The starting design is a 66-residue minibinder set against a largely helical face of a head-tail connector protein from Limosilactobacillus. Nothing here is measured in a lab: structures and outcomes alike are computed.

Target: MKEGLEMATIDEDLASFKAALVLDYITDDDSQLIKGYITTAQSYVQNAVDPAADLTKYPQYRFAYLMLAESWYLNRDVDMEKTPYQVLSCIQQLRGFIGVKP

Starting design: GPVASVVIERDADGRETYRFYVEVDGERYLLLVFPMPSPDARLSDEDVDMALRYVHLYGEELEARQ

The binder's third strand and the following loop lie along target Phe63 and the stretch from Tyr85 to Gln93. Its helix sets Tyr54 among target Ala20, Phe63, Leu66 and Met67. Each design changes the current lead, the best binder so far, and is compared with it.

## Design 1: position 57

Alanine goes in place of Leu57, a helix residue touching target Ser16 and Ala19. With this substitution, the binder is predicted to bind far better. Ala57 touches only Ser16, but binder Tyr58 and Glu61 now reach target Leu5, suggesting that less bulk lets the helix settle differently. This becomes the current lead.

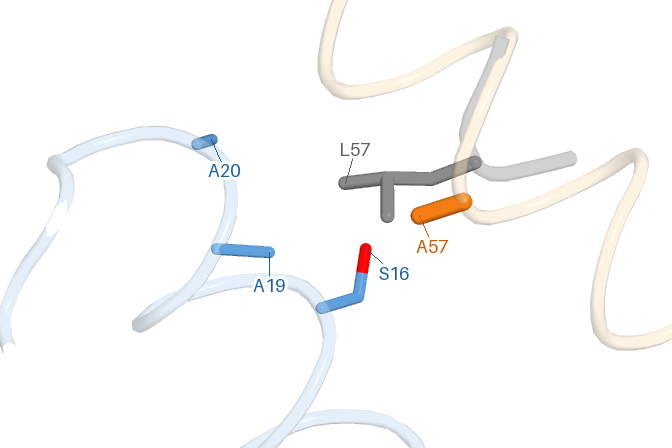
Alanine in place of Leu57 near target Ser16, Ala19 and Ala20, with the old side chain gray, the new one orange and target residues blue. In every panel, a dashed line is a polar contact in that particular model; the text counts only contacts that most of the models share.

## Design 2: position 34

Leucine goes in place of Phe34, whose ring rests against target Gln86, Ser89 and Cys90. If the binder takes this on, its predicted engagement is impaired. Leu34 keeps only Gln86, probably being too small to span the patch. Phenylalanine stays.

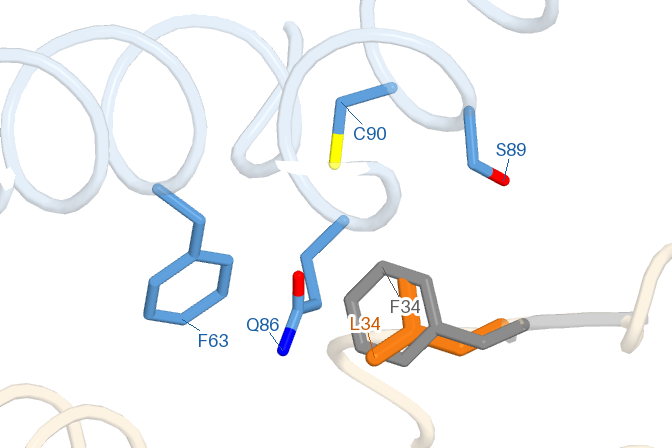
Leucine in place of Phe34, with target Gln86, Ser89 and Cys90.

## Design 3: position 65

Asparagine goes in place of Arg65, which touches target Leu5 and forms a salt bridge with target Glu12. The substitution is computed to be neutral for binding. Asn65 keeps Leu5 without the bridge, so that charge pair seems dispensable. The lead stands.

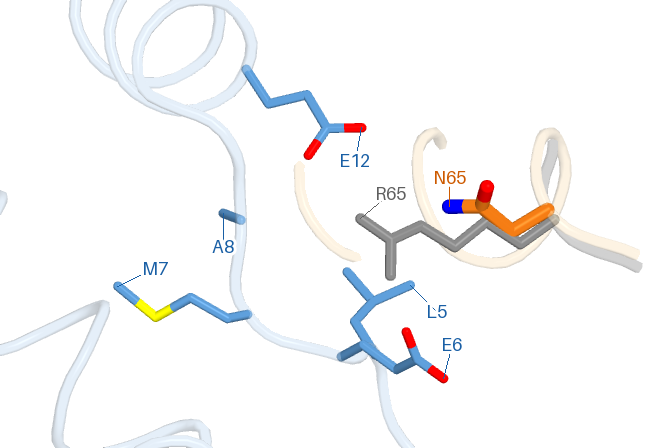
Asparagine in place of Arg65, with target Leu5 and Glu12.

## Design 4: positions 30, 36 and 61

This design puts valine in place of Leu30, tyrosine in place of Met36 and tryptophan in place of Glu61. Leu30 has no lasting target contact, Met36 touches target Tyr85, and Glu61 meets target Leu5 and pairs with target Arg62.

Predicted affinity is severely compromised. Val30 remains free and Tyr36 keeps Tyr85. Trp61 touches target Leu5, Ala8 and Glu12 but gives up the Arg62 bridge, while binder Tyr58 and Arg65 lose Leu5. The large ring may displace its neighbors, though no single substitution can be blamed. None is kept.

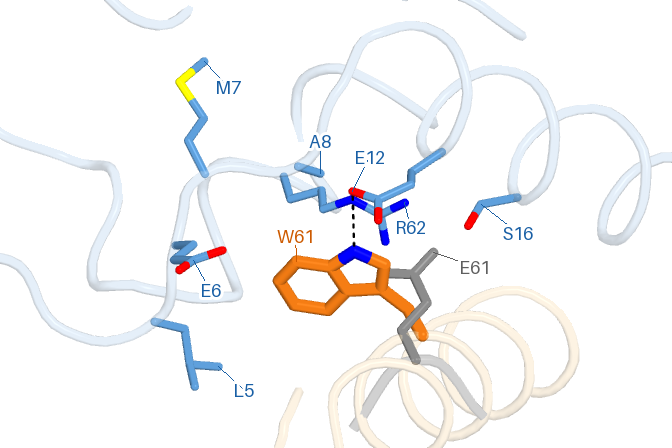
Tryptophan in place of Glu61, with target Leu5, Ala8, Glu12 and Arg62.

## Design 5: position 30

Glutamate goes in place of Leu30, a strand residue off the interface. With it, the modelled binder binds about as well. Glu30 also finds no partner, which likely explains why the charge is tolerated. The lead is unchanged.

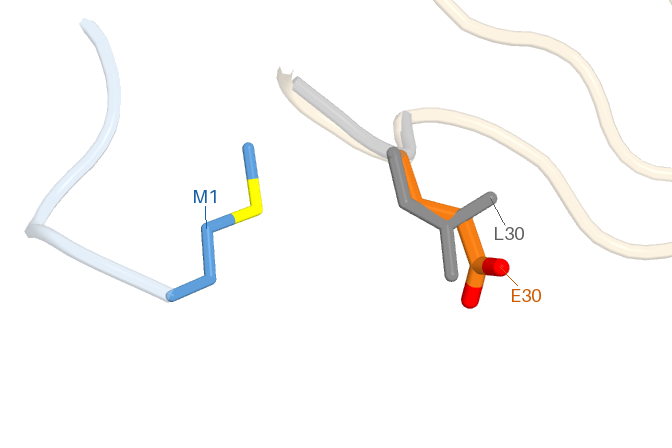
Glutamate in place of Leu30, with target Met1.

## Design 6: positions 54, 61 and 65

Here tryptophan goes in place of Tyr54, glutamine in place of Glu61 and leucine in place of Arg65. Tyr54 fills its hydrophobic site and hydrogen-bonds to target Glu70 and the Leu66 backbone; the other two form salt bridges with target Arg62 and Glu12.

If the binder takes on all three, engagement is expected to be badly impaired. No reliable complex emerges. Crowding by tryptophan and loss of both bridges are possible causes that cannot be separated, and all three are dropped.

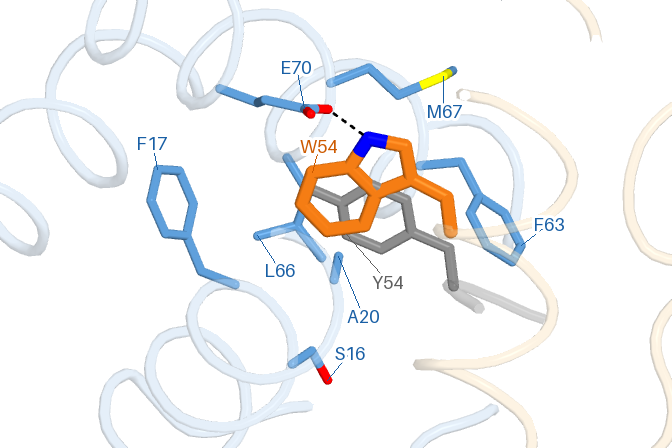
Tryptophan in place of Tyr54, with target Ala20, Phe63, Leu66, Met67 and Glu70.

## Design 7: position 61

Serine goes in place of Glu61, which touches target Leu5 and pairs with Arg62, close to the target's like-charged Glu12. This is predicted to be unfavorable for binding. Ser61 appears too short to reach the target, and binder Tyr58 loses its hydrogen bond to the Leu5 backbone. Glutamate stays.

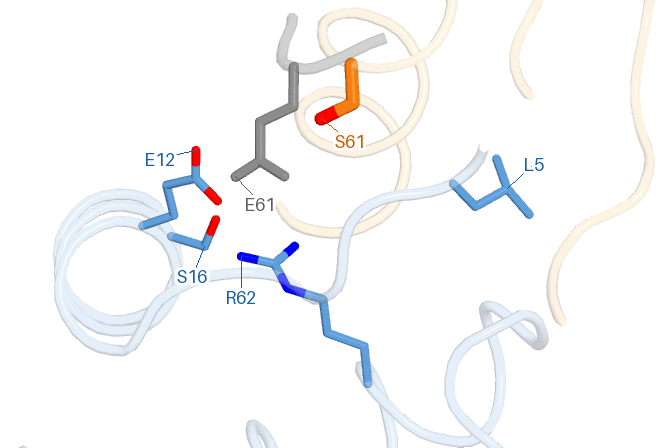
Serine in place of Glu61, with target Leu5, Glu12 and Arg62.

## Design 8: position 54

Asparagine goes in place of Tyr54, the ring between target Ala20, Phe63, Leu66 and Met67. Computed affinity is heavily compromised. The binder has no dependable placement, plausibly because a small amide leaves the site underfilled and nothing here compensates. The lead holds.

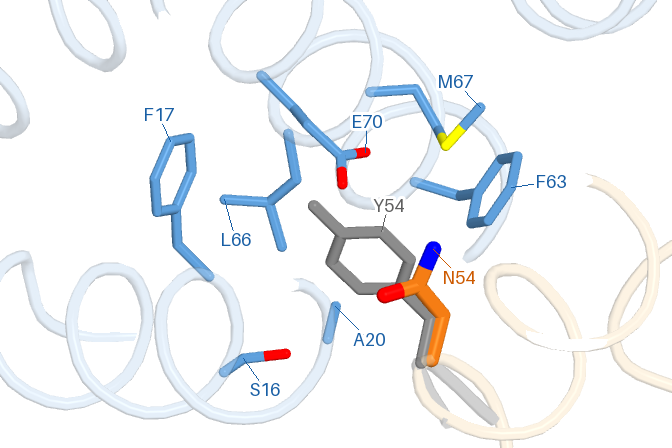
Asparagine in place of Tyr54, laid onto the earlier design's pose, with target Phe63, Leu66, Met67 and Glu70.

## Design 9: position 61

Lysine goes in place of Glu61, the partner of target Arg62 and Leu5. With lysine, the binder is predicted to bind worse. Lys61 bridges to target Glu12 but sits near the positive Arg62 and loses Leu5, costs that seem to outweigh the new pair. It is not kept.

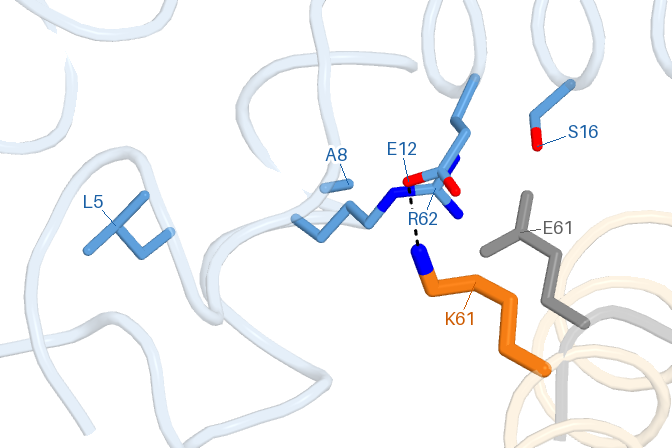
Lysine in place of Glu61, with target Leu5, Glu12 and Arg62.

## Design 10: position 32

Proline goes in place of Leu32, which leans on target Phe63. If the binder takes this on, its modelled engagement is sharply impaired. No trustworthy pose results. Proline lacks a backbone amide hydrogen and may distort the strand as well as spoiling leucine's fit. Leucine stays.

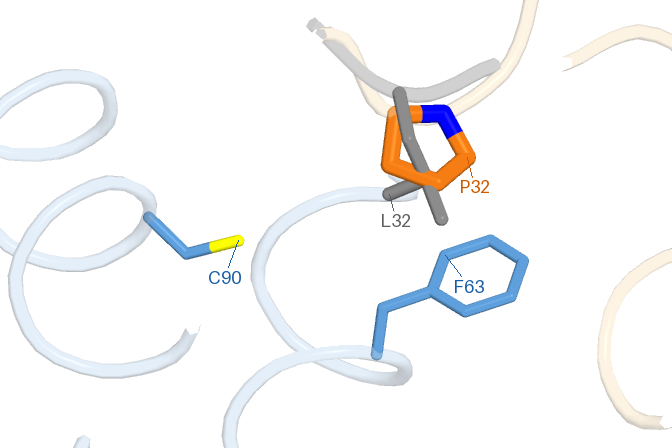
Proline in place of Leu32, with target Phe63 and Cys90.

## Design 11: position 61

Leucine goes in place of Glu61, between target Leu5, Glu12 and Arg62. The substitution is predicted to be neutral for binding. Leu61 touches Leu5 and Glu12, so nonpolar contact and relief of charge repulsion may offset the lost bridge. Unlike serine and lysine, it preserves the Leu5 contact. The lead stands.

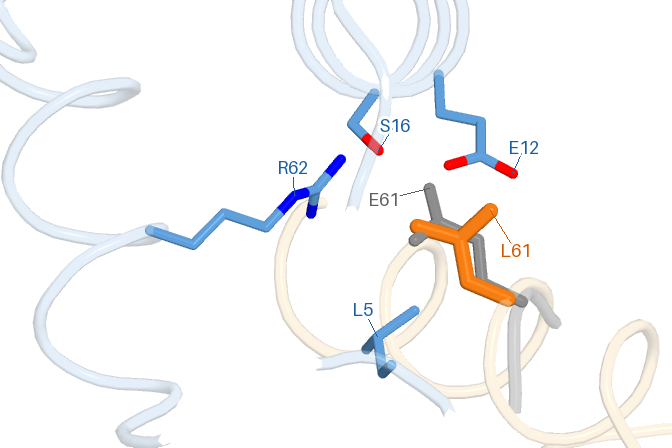
Leucine in place of Glu61, with target Leu5, Glu12 and Arg62.

## Design 12: position 30

Phenylalanine goes in place of Leu30, which has no regular partner on the target. Expected affinity is essentially unaltered. The ring reaches target Met1, but a chain end is often mobile and probably offers little grip. Leucine remains.

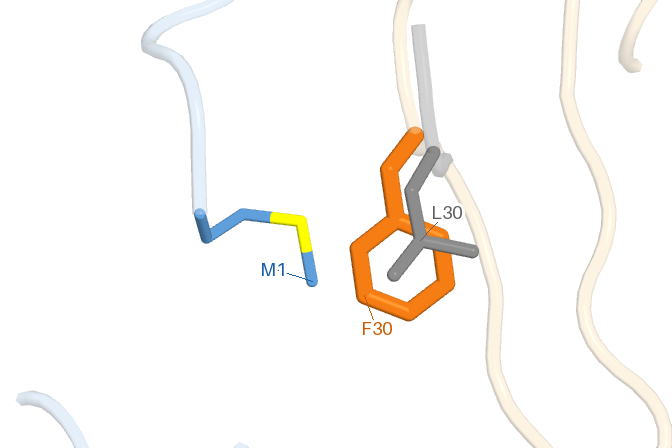
Phenylalanine in place of Leu30, with target Met1.

## Design 13: position 53

Glutamate goes in place of Arg53, which touches target Ala20 and Val22 and hydrogen-bonds to the Ala20 backbone. With glutamate, the binder is computed to bind worse. Glu53 still touches Ala20, but loses Val22 and the hydrogen bond. Arginine's reach and ability to donate to a carbonyl likely matter, and it stays.

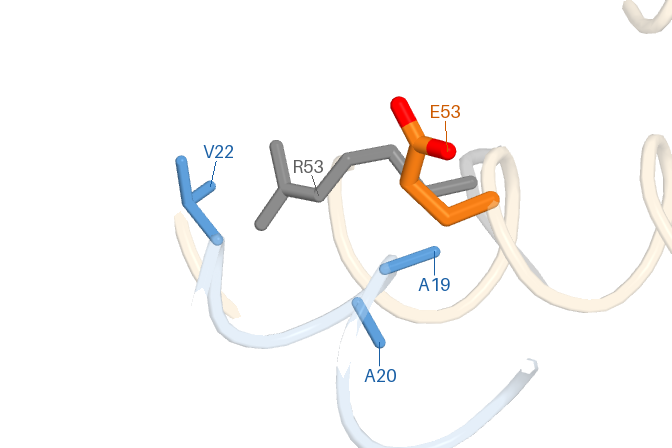
Glutamate in place of Arg53, with target Ala19, Ala20 and Val22.

## Design 14: positions 30, 32 and 33

This design puts arginine in place of Leu30, alanine in place of Leu32 and tyrosine in place of Val33. Leu30 is free, Leu32 touches target Phe63, and Val33 makes a backbone hydrogen bond to target Gln93.

If the binder takes on all three, predicted engagement is greatly impaired. No convincing complex forms. Shrinking Leu32 is a reasonable suspect, but its effect is not isolated. None carries forward.

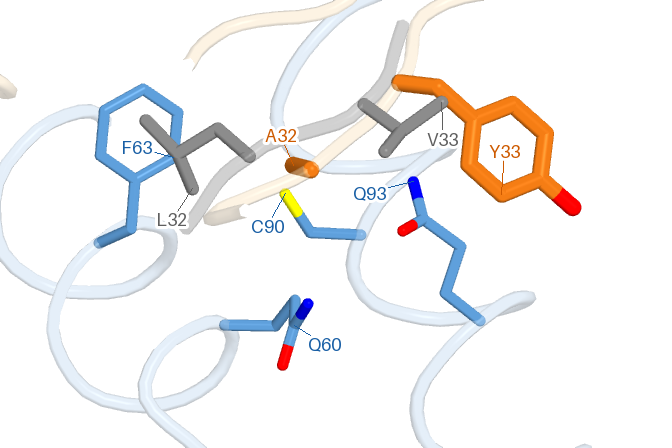
Tyrosine in place of Val33 and alanine in place of Leu32, with target Phe63, Cys90 and Gln93.

## Design 15: position 54

Alanine goes in place of Tyr54, which covers target Phe63 and Met67 and hydrogen-bonds to Glu70. This is predicted to be highly unfavorable for binding. The pose becomes uncertain, presumably because a methyl group replaces neither the ring's bulk nor its hydrogen bonds. The lead holds.

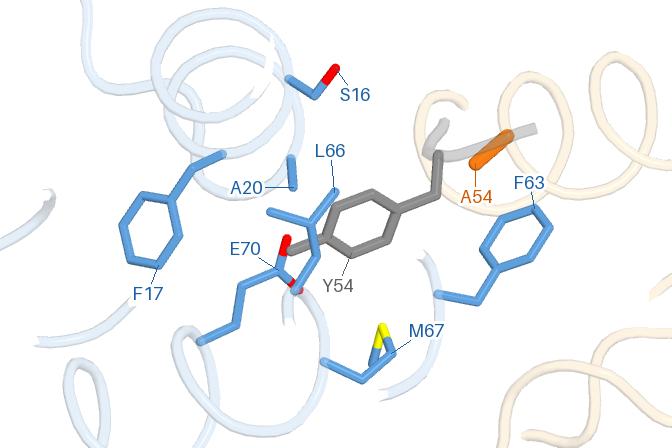
Alanine in place of Tyr54, with target Phe63, Leu66, Met67 and Glu70.

## Design 16: position 32

Phenylalanine goes in place of Leu32, beside target Phe63. Modelled affinity is severely compromised. No reliable arrangement is found, which suggests that hydrophobicity alone is insufficient and the ring is the wrong size or shape. Leucine stays.

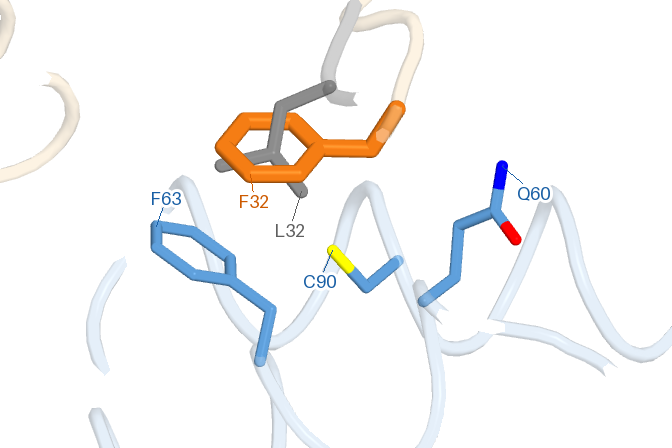
Phenylalanine in place of Leu32, with target Gln60, Phe63 and Cys90.

## Design 17: positions 25, 51 and 54

Asparagine goes in place of Asp25, threonine in place of Ala51 and asparagine in place of Tyr54. Loop residue Asp25 and helix residue Ala51 have no lasting target contacts, while Tyr54 occupies the site around target Phe63 and Glu70.

With all three, the binder is predicted to bind better. Asn54 touches Phe63 and hydrogen-bonds to Glu70, Thr51 hydrogen-bonds to target Gln86, and Asn25 stays clear. Binder Glu61 loses target Leu5.

Asn54 alone was strongly unfavorable in the predictions, so its effect depends on its companions. Thr51 is the likelier helper, since it adds an anchor a helical turn away, but it is never tested separately. All three enter the current lead.

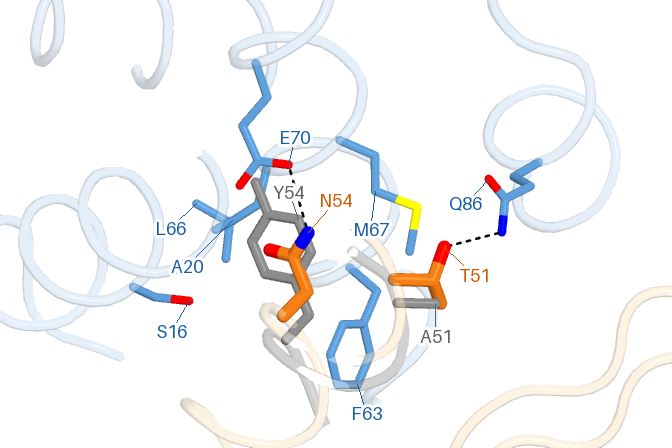
Asparagine in place of Tyr54 and threonine in place of Ala51, with target Phe63, Glu70 and Gln86.

## Design 18: position 33

Glutamate goes in place of Val33, whose backbone hydrogen-bonds to target Gln93. If the binder takes this on, its computed engagement is greatly enhanced. The backbone bond persists, binder Met50 gains target Ser71, and binder Pro35 loses its bond to target Tyr85. The new side chain finds no partner, so the contacts do not explain the gain. This becomes the current lead.

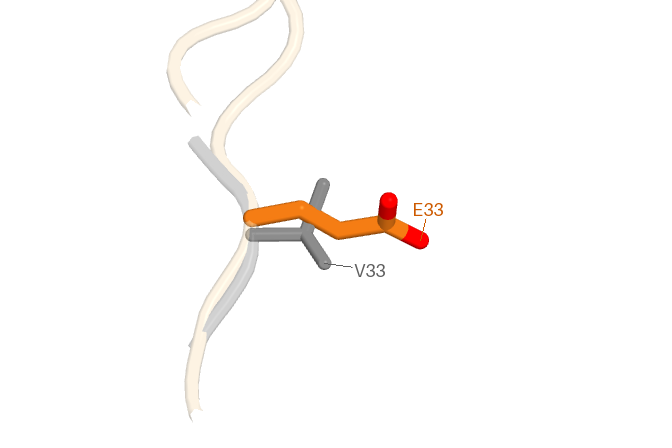
Glutamate in place of Val33, with no target residue close enough to be drawn.

## Design 19: position 32

Phenylalanine goes in place of Leu32, which now touches target Gln60 and Phe63. The substitution is predicted to be highly unfavorable for binding. Phe32 adds target Pro59, but binder Leu31 loses Phe63 and binder Met50 loses target Glu70 and Ser71. The ring may wedge the surfaces apart. Leucine stays.

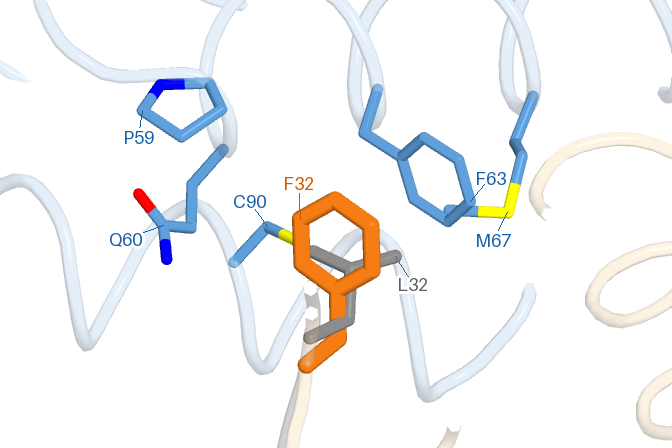
Phenylalanine in place of Leu32, with target Pro59, Gln60 and Phe63.

## What the predictions favor

The best binder is design 18, predicted to bind far better than the start, with a confidently modelled interface. It carries Asn25, Glu33, Thr51, Asn54 and Ala57.

Final design: GPVASVVIERDADGRETYRFYVEVNGERYLLLEFPMPSPDARLSDEDVDMTLRNVHAYGEELEARQ

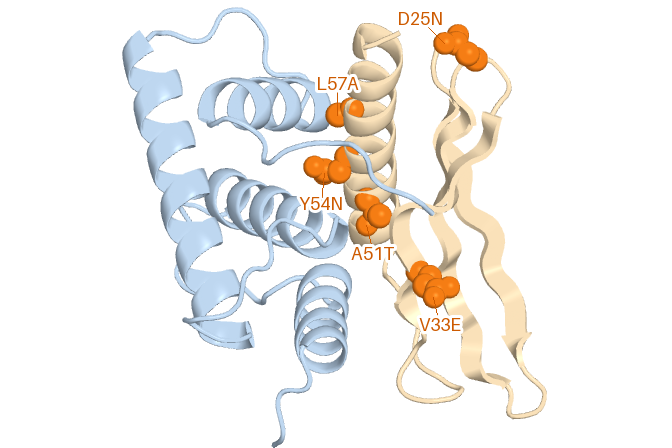
The whole final complex, target pale blue and binder pale orange, with side chains that differ from the start as orange spheres.

The predictions favor nonpolar cover for target Phe63, supplied by binder Leu31, Leu32 and Tyr58, and an aromatic ring at binder position 34 across target Gln86, Ser89 and Cys90. On the helix, they favor a small residue at 57 and arginine at 53 against target Ala20. Position 54 suits a hydrogen-bond donor to target Glu70: tyrosine, or asparagine when accompanied by Thr51 and Asn25.

Glutamate is favored at binder position 33, for reasons unresolved. Position 61 accepts glutamate or leucine, while 30 and 65 tolerate the single substitutions tried. The predictions argue against proline or phenylalanine at 32, leucine at 34, glutamate at 53, serine or lysine at 61, and shrinking Tyr54 on its own.